Nanobody design against bacterial V-type ATP synthase subunit F

Target sequence: MMEIALIGDRHTIYGFRLAGIKKTFLIEDSRQEDIRGILKDLFEDSTALILITEKIAAKIRVLLEEANRFRKGIMPIILQIPDSGGPLISAVDPMRELIKRTVGFEIA

Starting nanobody, numbered sequentially along the chain: QVQLQESGGGLVQAGGSLRLSCAASGRTSSLEAVGWFRQAPGKEREFVAAVFLGWDKTYYADSVKGRFTISRDNAKNTVFLQMNSLKPEDTAVYYCAGSDEPVGFSAPSLYDYWGKGTQVTVSS

All structures and binding outcomes here are computed predictions, not measurements.

Mutant 1 combines G54V in CDR2 with F105M and S106Y in CDR3. Binder Gly54 has no steady contact, while Phe105 and Ser106 both hydrogen-bond to target Asp34, and Phe105 also packs against it. The likely effect is that binding gets much weaker. No reliable pose emerges. A tyrosine may not fit where the small serine meets Asp34, though any of the edits could be responsible. The starting design remains the parent sequence, the best so far.

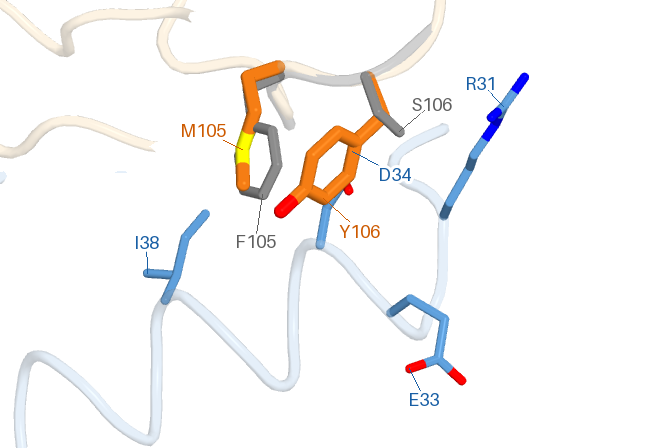
S106Y and F105M overlaid on the parent's pose near target Arg31, Asp34 and Ile38, with old side chains gray, new ones orange and target residues blue. Each close-up shows one of several predicted models, with close polar atoms joined by dashes; the discussion ignores those that don't recur across predictions.

Mutant 2 carries G54W, Y59N and G104Y. Besides the uninvolved Gly54, these replace binder Tyr59, which packs against and hydrogen-bonds to target Asp41, and Gly104, whose backbone bonds to target Ser30. Versus the parent sequence, this is probably a far weaker binder. Its placement is uncertain. Asparagine may fall short of Asp41, and large rings may crowd the former glycine sites.

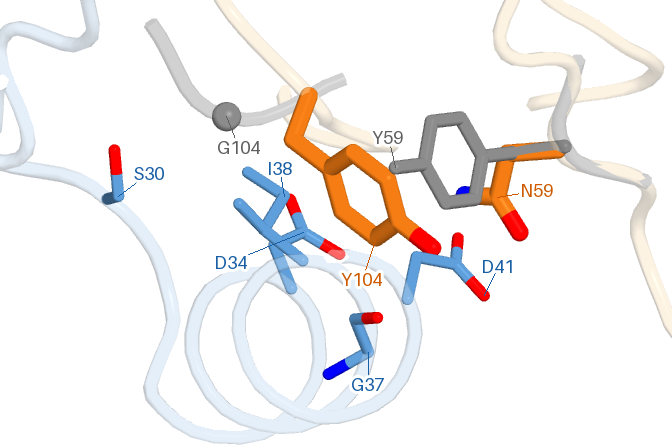
G104Y and Y59N overlaid on the parent's pose, with target Ser30, Asp34 and Asp41.

Mutant 3 makes A107G and L110K in CDR3, where binder Ala107 only grazes target Asp34 and Leu110 grazes target Ser30. The pair likely makes the nanobody a looser binder. With no dependable pose, and so little contact to lose, the cause is unclear; these residues may help shape the loop.

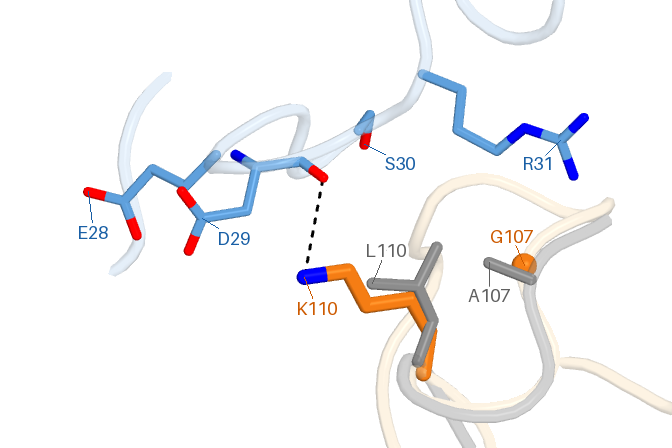
L110K and A107G beside target Glu28, Asp29, Ser30 and Arg31.

Mutant 4 applies F105N and S106H to the two binder residues that hold target Asp34. It seems that these edits are strongly unfavorable to predicted binding. The model cannot settle on a complex. Both new side chains can form hydrogen bonds, so polarity alone appears insufficient here, and serine's short reach may matter.

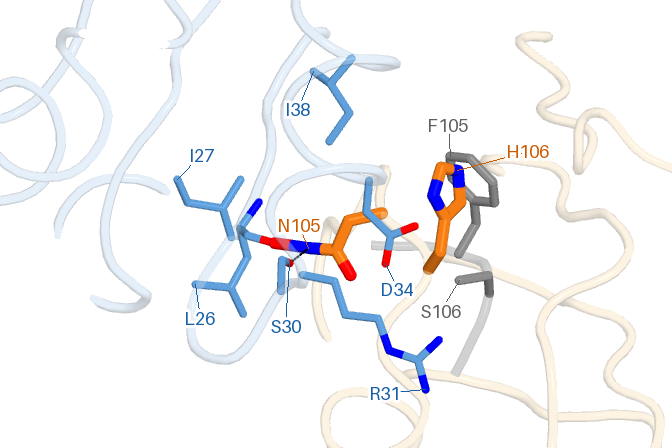
F105N and S106H with target Ser30, Arg31, Asp34 and Ile38.

Mutant 5 brings together G104D, F105L and L110N. Binder Gly104 and Leu110 lie by target Ser30, and Phe105 rests on target Asp34. By the model's reckoning, this is a much weaker binder than the parent sequence. No trustworthy pose is found. One plausible cost is placing a new carboxylate close to the negatively charged Asp34.

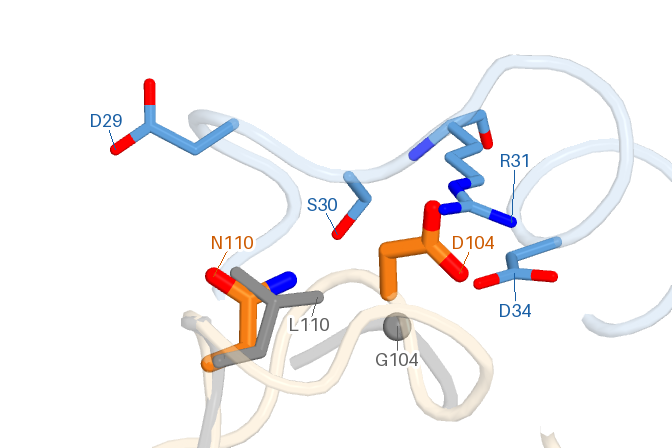
G104D and L110N overlaid on the parent's pose near target Asp29, Ser30 and Asp34.

Mutant 6 pairs G54A, at a binder position without steady contact, with S106G, at the serine that bonds to target Asp34 through both backbone and side chain. The likely effect is a large loss of binding. The pose is unresolved. Glycine adds no bulk, which suggests that the serine hydroxyl itself matters, although Gly54 may also be needed for the CDR2 turn.

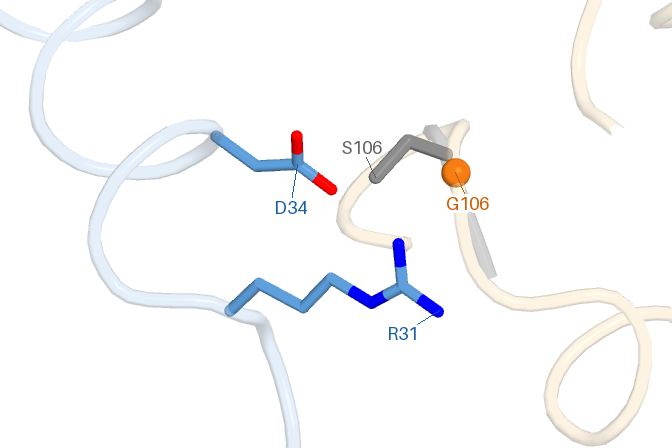
S106G overlaid on the parent's pose beside target Arg31 and Asp34.

Mutant 7 contains Y59G, P102G and F105V. Binder Tyr59 meets target Asp41, and Phe105 meets target Asp34. Binder Pro102 packs on target Thr24 and Phe25 and makes a backbone hydrogen bond with Leu26. Against the parent sequence, this is probably a much poorer binder. It has no credible docked position. Every edit trims a contacting side chain, and two new glycines may also loosen the loops.

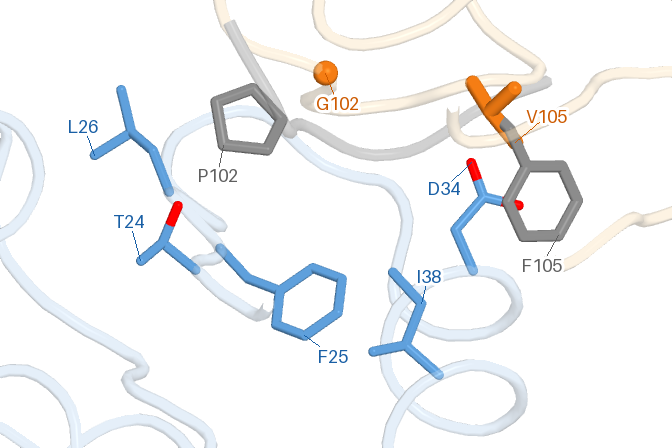
P102G and F105V overlaid on the parent's pose, with target Thr24, Phe25, Leu26 and Asp34.

Mutant 8 introduces E101D, S106F and A107V. Binder Glu101 forms a salt bridge with target Arg10, Ser106 bonds to target Asp34, and Ala107 brushes that aspartate. These edits likely make the binder far looser. The complex is not predicted with confidence. Aspartate keeps the charge at 101, while phenylalanine trades the hydroxyl at 106 for a bulky ring, making S106F the more obvious suspect.

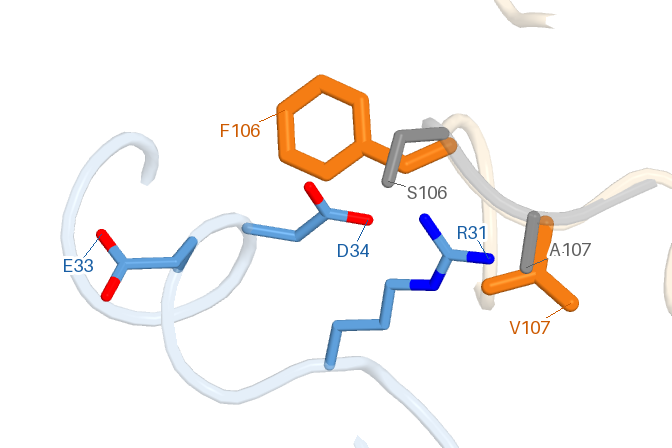
S106F and A107V overlaid on the parent's pose near target Arg31, Glu33 and Asp34.

Mutant 9 has G104S and F105T, at binder residues whose backbones bond to target Ser30 and Asp34, respectively. It seems the combination is highly unfavorable to modelled binding. No convincing pose results. Either side chain could in principle preserve a backbone bond, so the contacts do not explain the loss; the pair may alter the loop's shape.

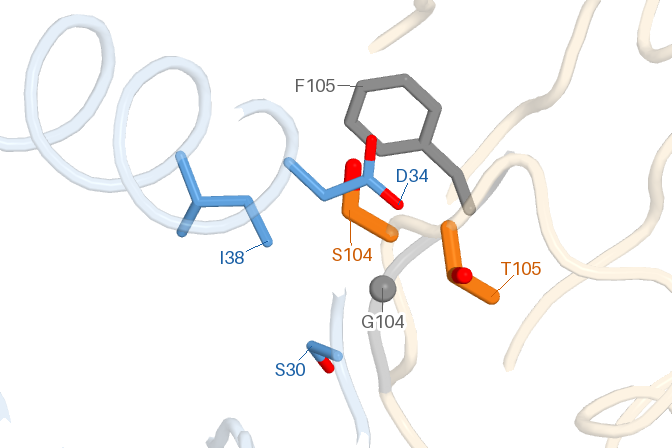
G104S and F105T overlaid on the parent's pose, with target Ser30, Asp34 and Ile38.

Mutant 10 combines F52W, F105L and S106Y. Binder Phe52 in CDR2 packs against target Phe25 and Ile38, and the other two residues engage target Asp34. The model rates this a far weaker binder than the parent sequence, and it cannot place the nanobody reliably. Tryptophan may be too large for that hydrophobic patch, but the simultaneous loss of Ser106 prevents a separate verdict.

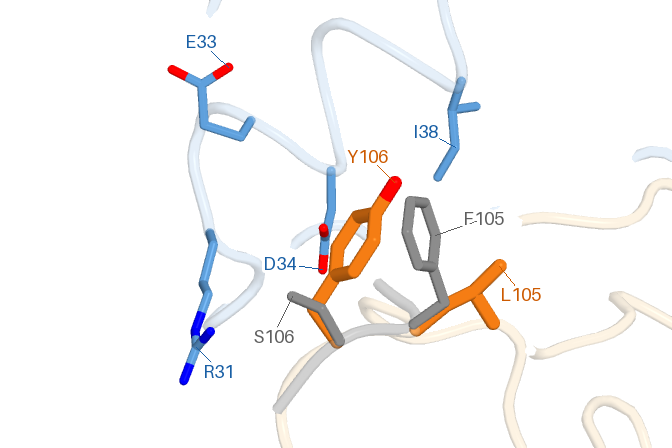
S106Y and F105L overlaid on the parent's pose near target Arg31, Asp34 and Ile38.

Mutant 11 makes S106E and A107S, replacing the binder serine bonded to target Asp34 and the alanine that skims it. The likely effect is that binding weakens sharply. The pose is again uncertain. Glutamate would put a negative charge in place of a hydrogen-bond donor facing a carboxylate. The parent sequence is still the starting design.

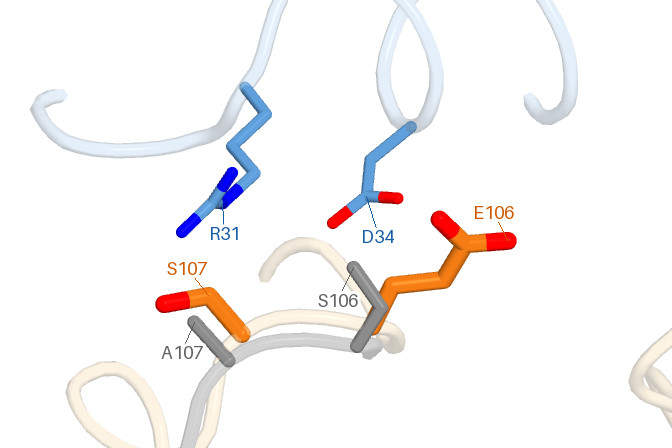
S106E and A107S beside target Arg31 and Asp34.

Mutant 12 carries E101L and G104A. Binder Glu101 holds the salt bridge to target Arg10, and the Gly104 backbone bonds to target Ser30. Versus the parent sequence, this is probably the stronger binder. Leu101 packs against target Ile13, Tyr14, Arg17 and Leu26. Ala104 makes a backbone bond with target Leu26 and packs on Ile27, Ser30 and Asp34, while binder Phe105 gains contact with target Ile38. Burying nonpolar surface and adding backbone pairing plausibly outweigh the lost salt bridge, though the edits cannot be credited separately. Both enter the parent sequence.

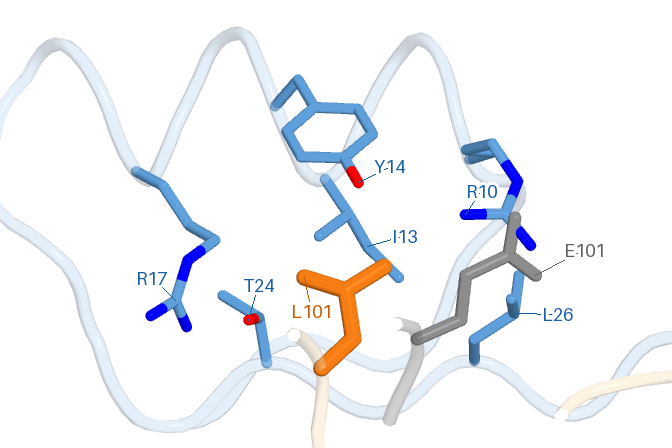
E101L among target Arg10, Ile13, Tyr14, Arg17 and Leu26.

Mutant 13 adds E32K in CDR1 and P102Y in CDR3. Binder Glu32 forms a salt bridge with target Arg17, and Pro102 lies on target Thr24 and Phe25, with a backbone bond to Leu26. The pair likely makes the nanobody a much tighter binder. Tyr102 extends the packing to target Lys23 and bonds to the backbones of both Thr24 and Leu26; unlike proline, it has an amide hydrogen to donate. That plausibly outweighs the like-charge approach of Lys32 to Arg17, although neither edit is tested alone. Binder Tyr59 and Val103 lose packing on target Asp41 and Leu26, respectively. Both edits are carried forward.

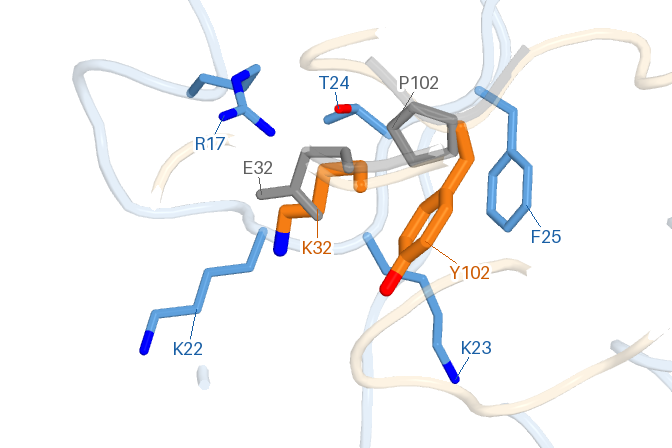
P102Y and E32K with target Arg17, Lys23, Thr24 and Phe25.

Mutant 14 introduces Y59W, L101Y and D112W. Binder Tyr59 hydrogen-bonds to target Asp41, Leu101 packs on target Ile13, Arg17 and Leu26, and Asp112 forms a salt bridge with target Arg10. It seems these edits are very unfavorable to predicted binding. No reliable pose remains. Two polar interactions are put at risk, and tyrosine may overfill the leucine's site. The parent sequence stays as it is.

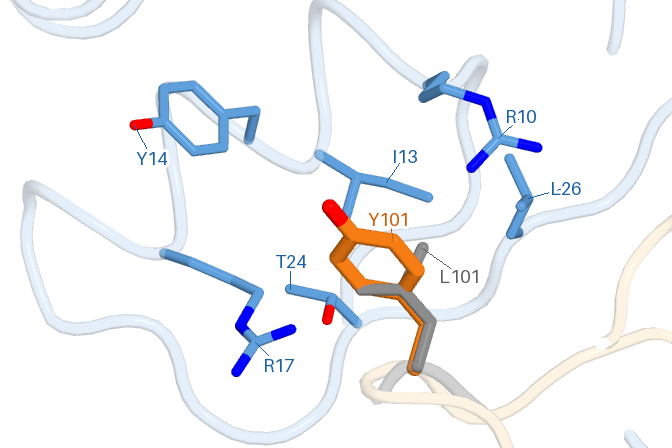
L101Y among target Ile13, Tyr14, Arg17 and Leu26.

Mutant 15 makes V103F and A104F. Binder Val103 lightly touches target Leu26 and Ile38, while Ala104 bonds to the target Leu26 backbone and packs on Ile27, Ser30 and Asp34. By the model's reckoning, this is a much weaker binder than the parent sequence, and it is set aside. Its pose is undetermined. Where the two backbones run so close, adjacent rings probably lack room.

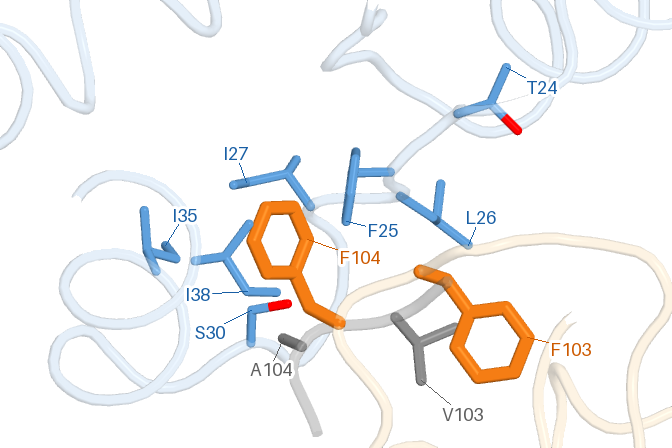
A104F and V103F near target Phe25, Leu26, Ile27 and Ile38.

Mutant 16 combines K32S, A104S and F105P. Binder Lys32 sits near the like-charged target Arg17, Ala104 lies against target Leu26 and Ile27, and Phe105 bonds to target Asp34 and packs on it and Ile38. The likely effect is that binding gets stronger. Ser32 has no steady contact, removing the apparent repulsion. Ser104 keeps the Leu26 bond, adds one to the target Glu28 backbone, and packs on Ile27, Arg31 and Asp34. Pro105 retains only packing on Asp34, but binder Ser106 gains a backbone bond to target Arg31, and Ala107 packs on Glu28 and Arg31. Proline may brace the loop in this arrangement. Ser104 also appears in mutant 9, so its value probably depends on its neighbors. All three edits join the parent sequence.

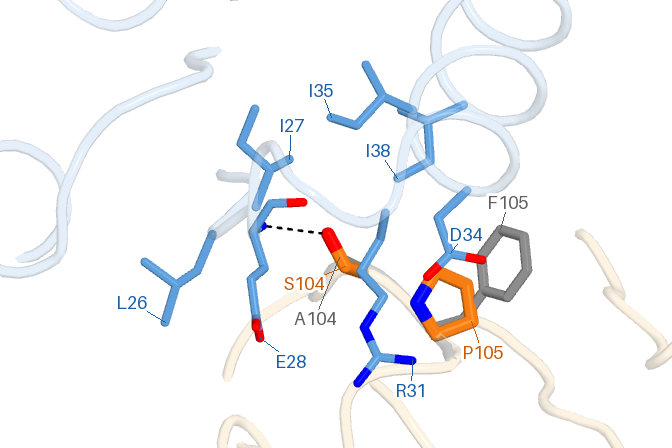
A104S and F105P with target Leu26, Ile27, Glu28, Arg31 and Asp34.

Mutant 17 applies K57G and Y59T to CDR2. Binder Lys57 packs on target Asp41 and forms a salt bridge with Asp45; Tyr59 packs on target Gly37 and hydrogen-bonds to Asp41. Versus the parent sequence, this is probably a far weaker binder. Gly57 only grazes Asp41, and Thr59 only grazes target Asp34. CDR3 also shifts, gaining contacts with target Leu26 and Ser30 but losing some with Glu28 and Arg31. The acidic helix face appears to need long hydrogen-bond donors, so the edits are dropped.

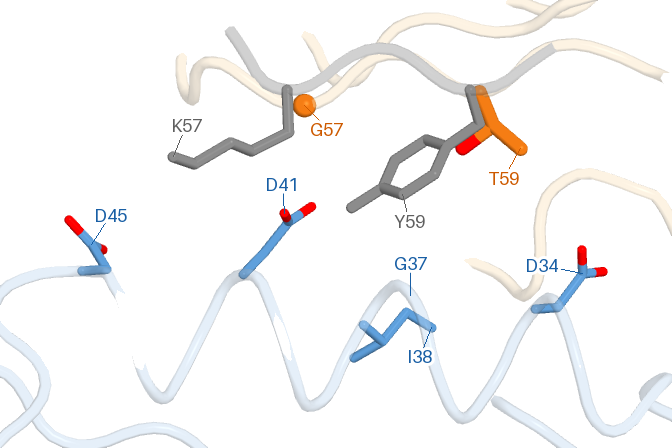
Y59T and K57G facing target Asp34, Gly37, Asp41 and Asp45.

Mutant 18 enlarges three binder residues with L101F, Y102W and S104T. Leu101 occupies the patch around target Ile13 and Tyr14, Tyr102 lies on target Lys23 and Phe25, and Ser104 bonds to target Leu26 and Glu28. The edits likely make binding much looser. Most contacts survive: Phe101 loses Tyr14, Trp102 keeps the same partners, Thr104 exchanges target Arg31 for Ile35, and binder Ser109 gains a bond to Glu28. This hardly explains so large a drop, though the extra bulk may strain a close fit. None is kept.

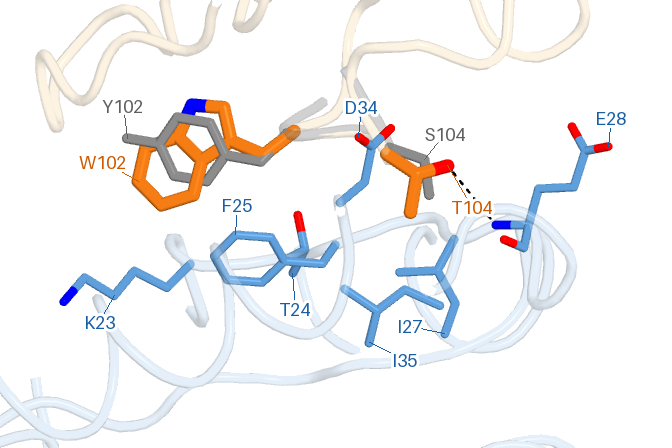
S104T and Y102W with target Lys23, Phe25, Ile27, Glu28 and Ile35.

Mutant 19 makes A107V and L110M. Binder Ala107 packs on target Glu28 and Arg31, and Leu110 on target Leu26 and Ile27. It seems this pair is strongly unfavorable to predicted binding. Val107 keeps only Arg31, and Met110 only Leu26. Binder Ser104 loses its Glu28 bond and Arg31 packing, while gaining contacts with target Ser30 and Asp34. These modest changes may displace the loop, and neither is adopted.

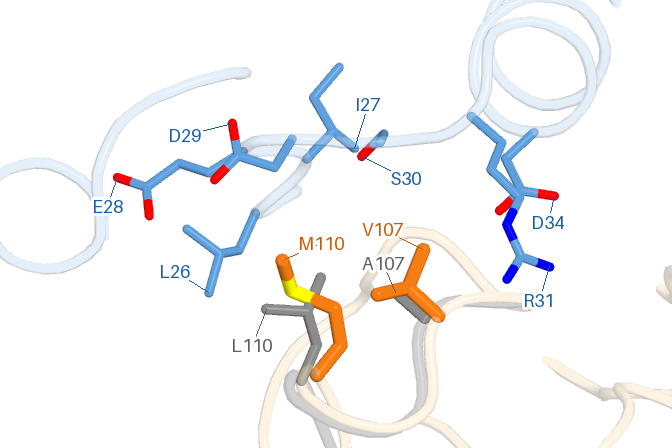
L110M and A107V near target Leu26, Ile27, Glu28 and Arg31.

The best design is mutant 16, which differs from the start by E32S, E101L, P102Y, G104S and F105P. It has a confidently modelled interface and is predicted to bind far better than the starting nanobody.

Final sequence: QVQLQESGGGLVQAGGSLRLSCAASGRTSSLSAVGWFRQAPGKEREFVAAVFLGWDKTYYADSVKGRFTISRDNAKNTVFLQMNSLKPEDTAVYYCAGSDLYVSPSAPSLYDYWGKGTQVTVSS

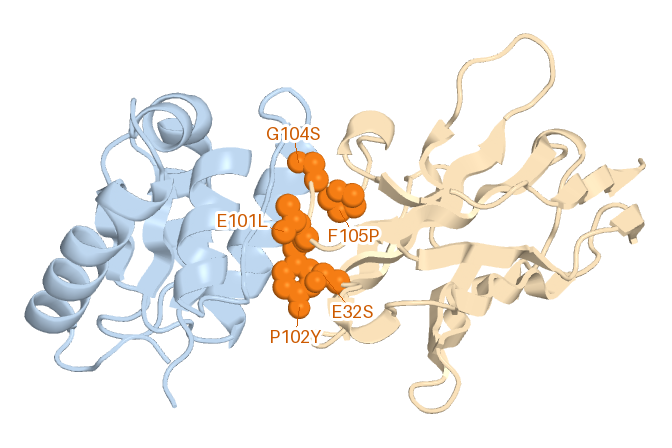
The final complex, with the target pale blue, the binder pale orange and the side chains that differ from the start as orange spheres.

The predictions favor a CDR3 that pairs its backbone with target Thr24 and Leu26. At binder position 101 they favor leucine, against target Ile13, Tyr14, Arg17 and Leu26, and at 102 tyrosine, over target Lys23 and Phe25. A small serine at 104, proline at 105 and serine at 106 fit the region of target Glu28, Arg31 and Asp34, with binder Ala107 and Leu110 completing the packing. Binder position 32 can be small and neutral.

In CDR2, the favored arrangement keeps aromatic Phe52 and Trp55 on the hydrophobic surface formed by target Phe25, Ile38 and Leu42. Binder Trp55, Lys57 and Tyr59 supply hydrogen-bond donors and a positive charge to target Asp41 and Asp45.

The predictions argue against replacing binder Ser106, shortening Lys57 and Tyr59, placing acidic side chains near target Asp34, or adding bulk at binder positions 101, 104 and 107 beyond the favored residues. Every mutant carries several edits, so these preferences are inferred from combinations.